An arginine in a surface loop sat where both antibody chains met the target, a PIN domain nuclease from a Pseudomonadota toxin-antitoxin system.

The target sequence: MSEVLLDTCAVIWTGGGSEISDAARDRLNEARLGGERTHVSPFTAWELGILVSRGRLRLTRAPADWFEDYVARGEMSLAPLSARILAESSQLPGEPPGDPADRVIIATARSENLTIVTRDRLILRYAAEGHVRAMAC

The starting antibody Fv: VH: QVQLVQSGAEVKKPGASVKVSCKAFGYTFTNYGIHWVRQAPGQGLEWVGWINPKSGNTRYAQKFQGRVTMTRDTSISTAYMELSRLRSDDTAVYYCARNKPGRSGVLASWGQGTMVTVSS VL: DIQMTQSPSSVSASVGDRVTIACQASQYIVIALNWYQQRPGKAPQLLIYKASNLQSGVPSRFSGSGSGTDFTLTINSLQPEDFATYYCQQYLYPHLTFGGGTKLEIK

In silico complex, binder last:
Amino acid sequence: MSEVLLDTCAVIWTGGGSEISDAARDRLNEARLGGERTHVSPFTAWELGILVSRGRLRLTRAPADWFEDYVARGEMSLAPLSARILAESSQLPGEPPGDPADRVIIATARSENLTIVTRDRLILRYAAEGHVRAMAC
Amino acid sequence: QVQLVQSGAEVKKPGASVKVSCKAFGYTFTNYGIHWVRQAPGQGLEWVGWINPKSGNTRYAQKFQGRVTMTRDTSISTAYMELSRLRSDDTAVYYCARNKPGRSGVLASWGQGTMVTVSS
Amino acid sequence: DIQMTQSPSSVSASVGDRVTIACQASQYIVIALNWYQQRPGKAPQLLIYKASNLQSGVPSRFSGSGSGTDFTLTINSLQPEDFATYYCQQYLYPHLTFGGGTKLEIK
């Protein structure tokens, strides 16, 4: 069982105090207790900013400050965001989601051997095809 | 009181392997990660890797990938680090350390260290 | 991997002095920084975690500050038992890295 990577939706829900599934909560709690790192992508900071600029998300602070505070409070680990990961996100096998952010999260998880925690049904469907590991939150 | 007790000093020849043990006392072994950190004589600290004793998941520093294996035996609350294809620059004190509760990157409790000497 | 640079590499000071030790990260690490003390012949001991939080049992003369890339460990009113080497360590990224150490010698 690999360490987890939160997608942007999971970051928003956990950072905003929203309910997540019992299974996801149990997995996140187990990871923290066992000394595992919970990973987030720096690309999530970009996604938060875009959602705010489009009026799709309201944060209590500027997106960069909010993300940094989230990382510090949760003692999260930052996954790498390399040129290789970004390039691989455009070359994913099978039928990946079309959204660039989903592709970057998937490529990150594949490169770093992480399990994505997500509510995105397209990511979950792609994971069911065996190209990445994911679990619903 | 948390205590990590390591196996005794080892002298090895180049090309051999060494397996260092770290036995945990005073807490539930499977609830906390074990890190391994080494220190060559007169040098600083270098992280080698980590193991989750519950799952057996590991993470190794790139420098050691392919030469290090971390394992554990939960029935005796003991973690192990095995380093293969030893060379003289692997001579170091090897420490095990446990994370601070809820803080996986914070090394709050340390073993006494195990000196590994690699010489021809 | 992220590099952690400590300065100075050594410092000599008298009992009662205030000493500061700097640590610089090669990349932004928010506040994910710890400080350790290692006395000669002993294992390292955690002093400060998350940049500024004092570990239980550590005297209040120790303090940490900083964020981002620049961090400082301060020892107020230096005592003879503070003779040791001090290491910073980042944990924002999954591969932990330590600074090179600062040796503190008491006159």

Every structure and outcome here was computed from a predicted interface, and none was measured. Numbering runs sequentially along each chain, without an antibody scheme. Binder residues are labelled heavy or light, and that arginine was target R37. Each variant was compared with its parent, the best design up to that point.

The first substitution was R to P at heavy position 103, in CDR-H3, where the arginine lay against target E75 and formed a salt bridge with it. With proline there, the complex was predicted to form far less readily, and the parent was kept. No reliable pose emerged, though losing the charge and constraining the loop were both plausible causes.

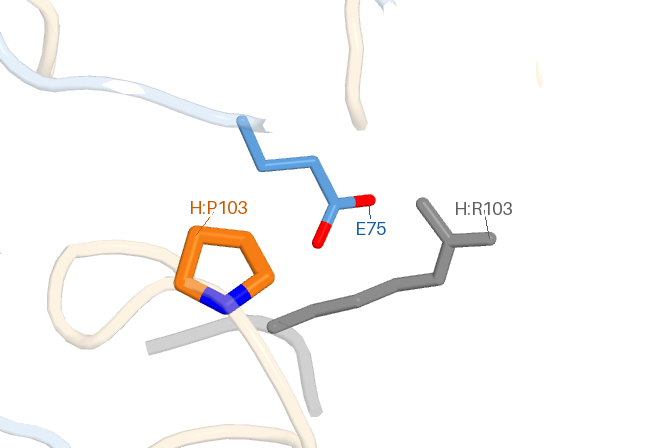
R to P at heavy position 103 beside target E75, with the old side chain gray, the new one orange and target residues blue. Only one of the repeated predictions is pictured each time, with dashes for its possible hydrogen bonds; the text goes by what most predictions agree on, which may be fewer bonds.

Next came Y to D at light position 93, in CDR-L3, where the ring rested on target L78. This reduced predicted binding and was dropped. The aspartate only grazed target R37, and despite some gains elsewhere, hydrogen bonds to target A72 and S77 disappeared. A short, charged side chain was probably a poor partner for leucine.

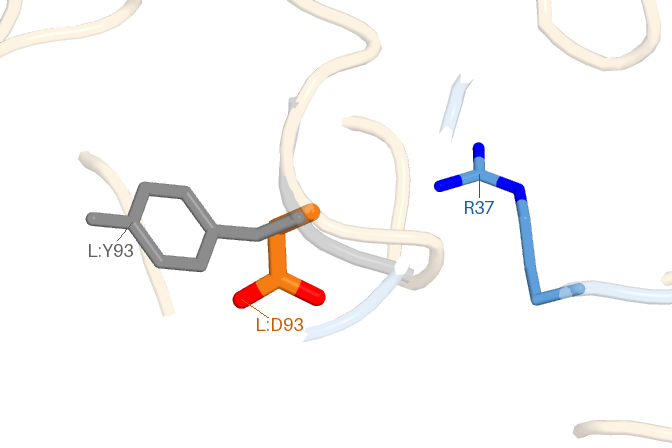
Y to D at light position 93 near target R37, with the old binder laid onto the new pose.

One variant combined G to D at heavy position 102 with P to I at light position 94. The glycine had brushed target R32 and E75, while the proline sat against target H39. Modelled binding moved sharply downward from the parent, which stayed in place. Without a trustworthy pose or separate substitutions, neither could be blamed.

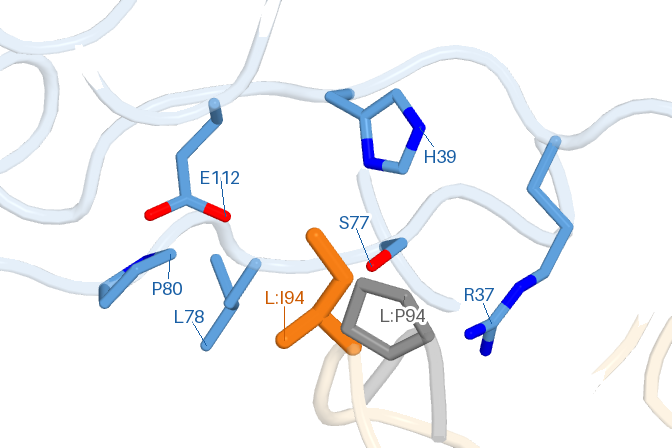
P to I at light position 94 among target R37, H39, S77, L78, P80 and E112.

K to L at light position 50 replaced a CDR-L2 lysine that hydrogen-bonded to the backbone of target A72. Predicted binding went down, so the lysine stayed. The variant could not be placed with confidence, but leucine's side chain cannot donate that bond, which may have mattered.

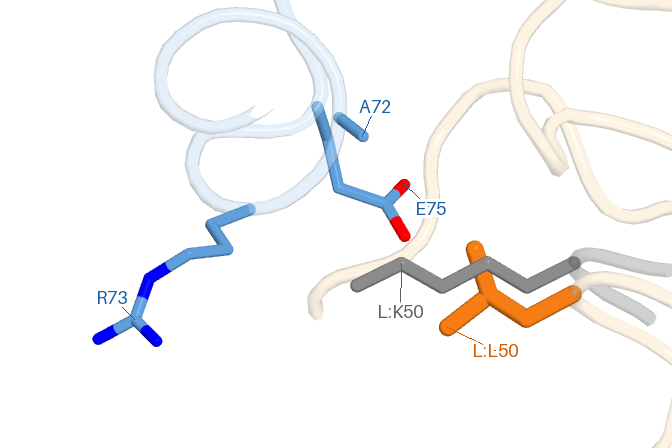
K to L at light position 50 beside target A72, R73 and E75.

N to M at heavy position 31 arrived with R to H at heavy position 59. The CDR-H1 asparagine had skimmed target L33 and G34; the CDR-H2 arginine formed a salt bridge with target E3 while lying near the like charge of target R37. With both substitutions, the complex was expected to form far less readily, and neither was kept. The pose was uncertain. A mostly neutral histidine would probably weaken the pairing with target E3, but its effect was not isolated.

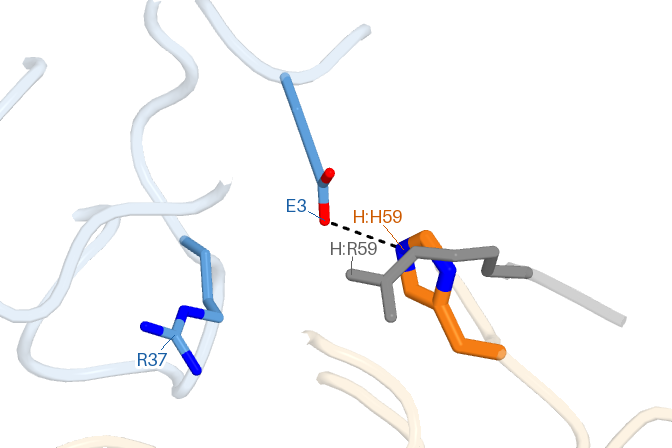
R to H at heavy position 59 near target E3 and R37.

V to L at light position 30 lengthened a CDR-L1 side chain that leaned on E68 in a target helix. In this binder, the substitution boosted predicted binding, and the variant became the parent. Leucine kept target E68 and reached target V71, so added hydrophobic contact was the likely benefit. Elsewhere, heavy R59 gained a salt bridge to target E112, while packing was lost between heavy W50 and target G35 and between light I31 and target A72.

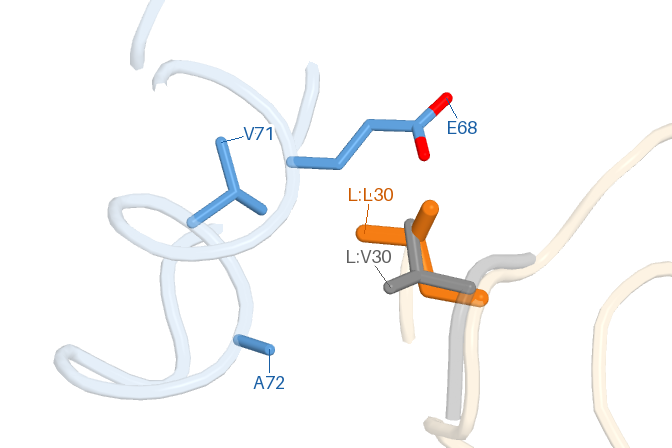
V to L at light position 30 beside target E68, V71 and A72.

CDR-L3 then received L to M at light position 92 and P to L at light position 94. The leucine had touched target L78 and hydrogen-bonded through its backbone to target S77 and L78; the proline touched target H39. Per the model, binding moved far downward, and the parent stood. Light M92 kept those bonds and reached target V71, while light L94 added contacts with target R37, P80 and E112. Heavy R59 lost its bridge to target E112, perhaps through crowding, but the contacts did not explain so large a fall.

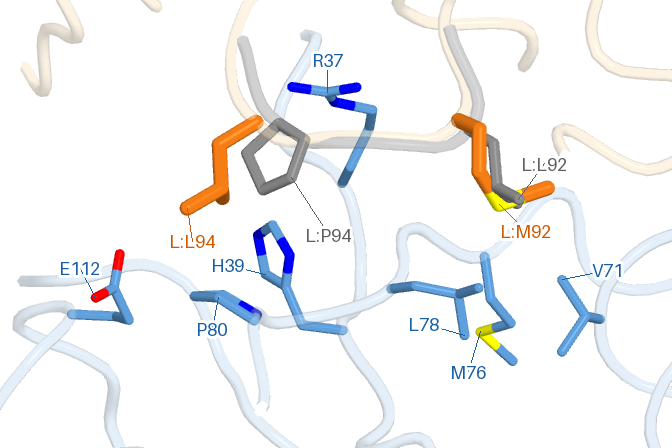
L to M at light position 92 and P to L at light position 94 among target R37, H39, V71, M76, L78, P80 and E112.

A to L at light position 32 enlarged a CDR-L1 residue that had no consistent contact with the target. Computed binding went up, making this the new parent. The leucine settled against target E75, and light Y91 now also touched that glutamate and hydrogen-bonded to it. The larger side chain probably filled a gap along the glutamate's aliphatic stem and helped position the tyrosine.

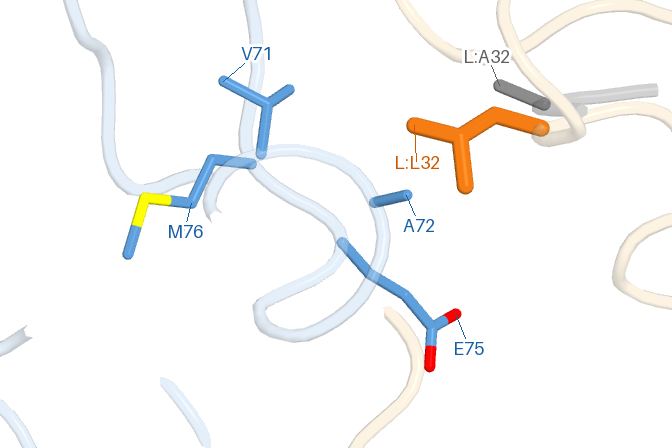
A to L at light position 32 near target V71, A72, E75 and M76.

Another variant paired L to R at light position 30 with Y to I at light position 93. The leucine had covered target E68 and V71, and the tyrosine target L78. So altered, the complex was predicted to form far less readily, and the pair was discarded. The arginine merely brushed target A72, making no salt bridge to target E68, and the isoleucine scarcely reached target R37. Light L32 also left target E75. Lost light-chain packing seemed responsible, though each substitution's share was unknown.

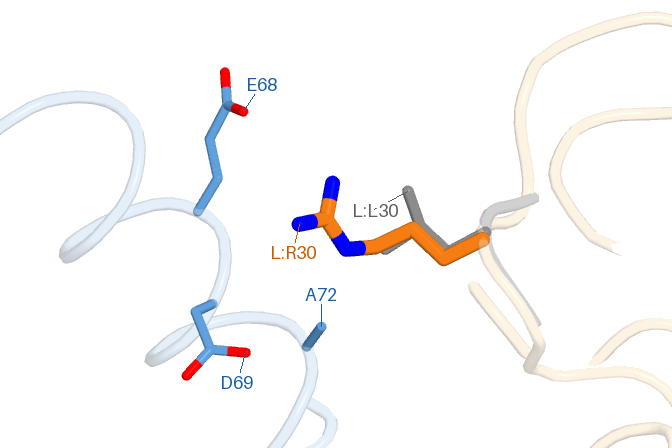
L to R at light position 30 near target E68, D69 and A72, with the old binder laid onto the new pose.

R to P at heavy position 103 then recurred, on a parent carrying light L30 and L32, where the arginine still lay along target E75 and paired with its charge. The substitution reduced modelled binding and was not retained. This time the proline could be seen touching target E75 without a salt bridge, suggesting that contact alone could not replace the charge.

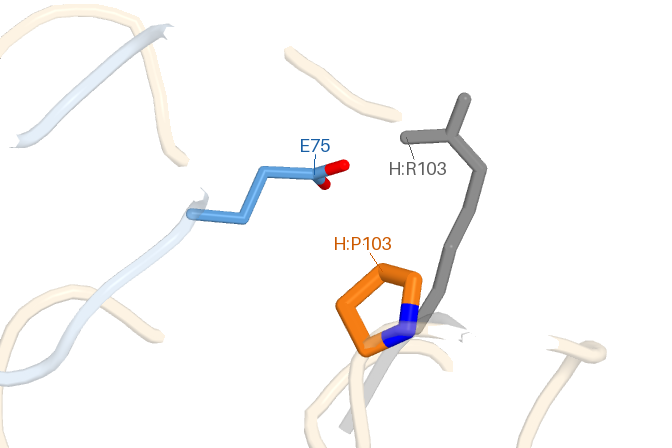
R to P at heavy position 103 beside target E75.

N to R at heavy position 31 was coupled with L to Q at light position 92. The asparagine had lightly touched target L33 through G35, while the leucine contacted target L78 and made backbone hydrogen bonds to target S77 and L78. Predicted binding moved downward, leaving the parent unchanged. Heavy R31 remained peripheral. Light Q92 kept its hold on target L78 but traded the bond to target S77 for one to the backbone of target M76. These similar contacts offered no clear explanation.

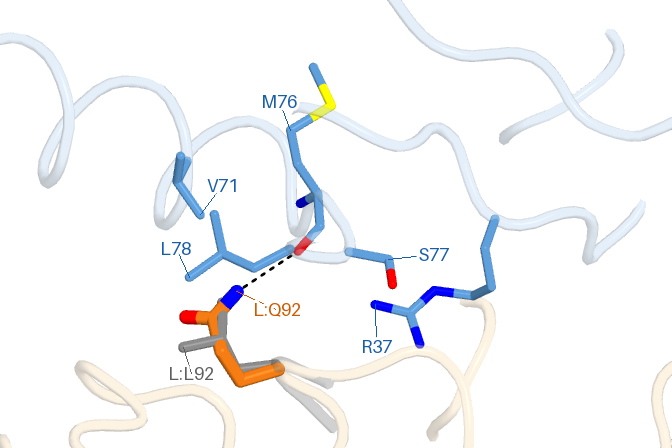
L to Q at light position 92 among target R37, V71, M76, S77 and L78.

Y to D at light position 91 replaced the tyrosine that lay against target E75, hydrogen-bonded to it, and used its backbone to bind target R37. Predicted binding went down steeply, and the tyrosine was retained. Aspartate only glanced off target R37, while light L32 lost target E75 and heavy S104 lost target R37. Removing the ring probably loosened this cluster, and the new negative charge may have repelled the glutamate.

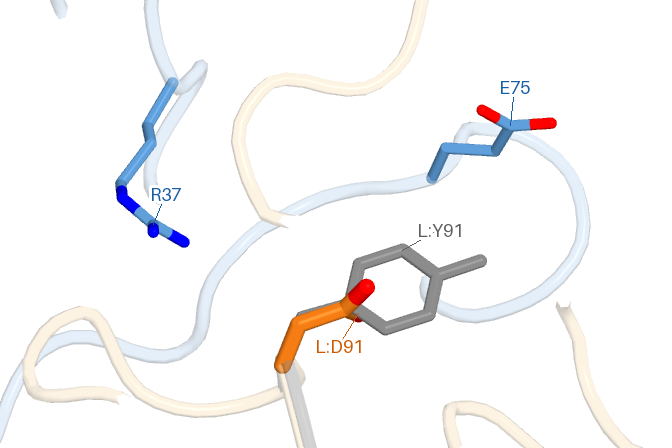
Y to D at light position 91 near target R37 and E75.

R to I at heavy position 103 came with K to Y at light position 50. In this parent, both basic residues touched target E75 and formed salt bridges with it, and the lysine still bonded to the backbone of target A72. With both replaced, the complex was expected to form far less readily, so the parent remained. No dependable pose was found. Removing positive charge around target E75 was a plausible cause, consistent with the single substitutions at these positions.

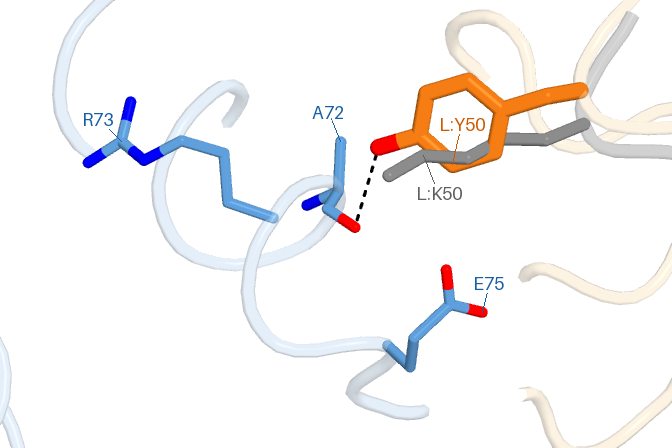
K to Y at light position 50 beside target A72, R73 and E75.

G to A at heavy position 105 was paired with L to A at light position 92. The CDR-H3 glycine had just reached target R37; the leucine rested on target L78, with backbone bonds to target S77 and L78. Together they boosted predicted binding and were carried forward. Heavy A105 pressed against target R37, while light A92 kept only the backbone bond to target L78. Heavy N52, N57 and R59 gained contacts with target G34, S2 and E112, respectively, although light K50 lost its salt bridge. The heavy chain may have seated more closely, but neither alanine could be credited alone.

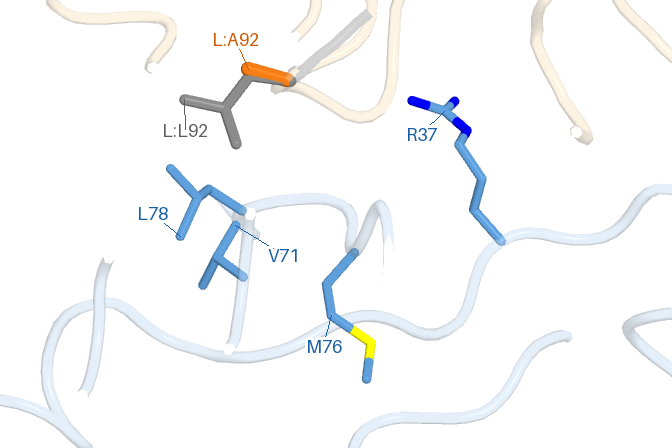
L to A at light position 92 among target R37, V71, M76 and L78.

That variant was the best overall, carrying heavy A105 and light L30, L32 and A92. Its interface was confidently modelled, and its predicted binding was far better than that of the starting design.

Its sequence: VH: QVQLVQSGAEVKKPGASVKVSCKAFGYTFTNYGIHWVRQAPGQGLEWVGWINPKSGNTRYAQKFQGRVTMTRDTSISTAYMELSRLRSDDTAVYYCARNKPGRSAVLASWGQGTMVTVSS VL: DIQMTQSPSSVSASVGDRVTIACQASQYILILLNWYQQRPGKAPQLLIYKASNLQSGVPSRFSGSGSGTDFTLTINSLQPEDFATYYCQQYAYPHLTFGGGTKLEIK

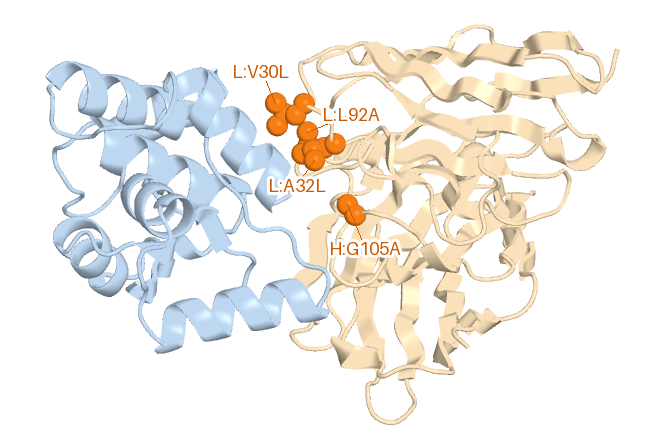
The whole final complex, with the target pale blue, the binder pale orange and side chains that differ from the start as orange spheres.

The predictions favored surrounding target E75 with a positive charge at heavy 103, a hydrogen-bonding aromatic at light 91 and a leucine at light 32, with lysine at light 50 bonding to the nearby target backbone. They also favored leucine at light 30 against the target helix and tyrosine at light 93 over target L78. Alanines at heavy 105 and light 92 were favored as a pair, the latter binding through its backbone. Heavy G33, W50, N52, N57 and S104 held the target's G34 to R37 stretch but were never varied, while heavy R59 and light P94 were replaced only in unfavorable pairs. The predictions disfavored aspartate in place of either CDR-L3 contact tyrosine and the removal of basic residues near target E75, and they did not reliably reward extra bulk simply because it touched more of the target.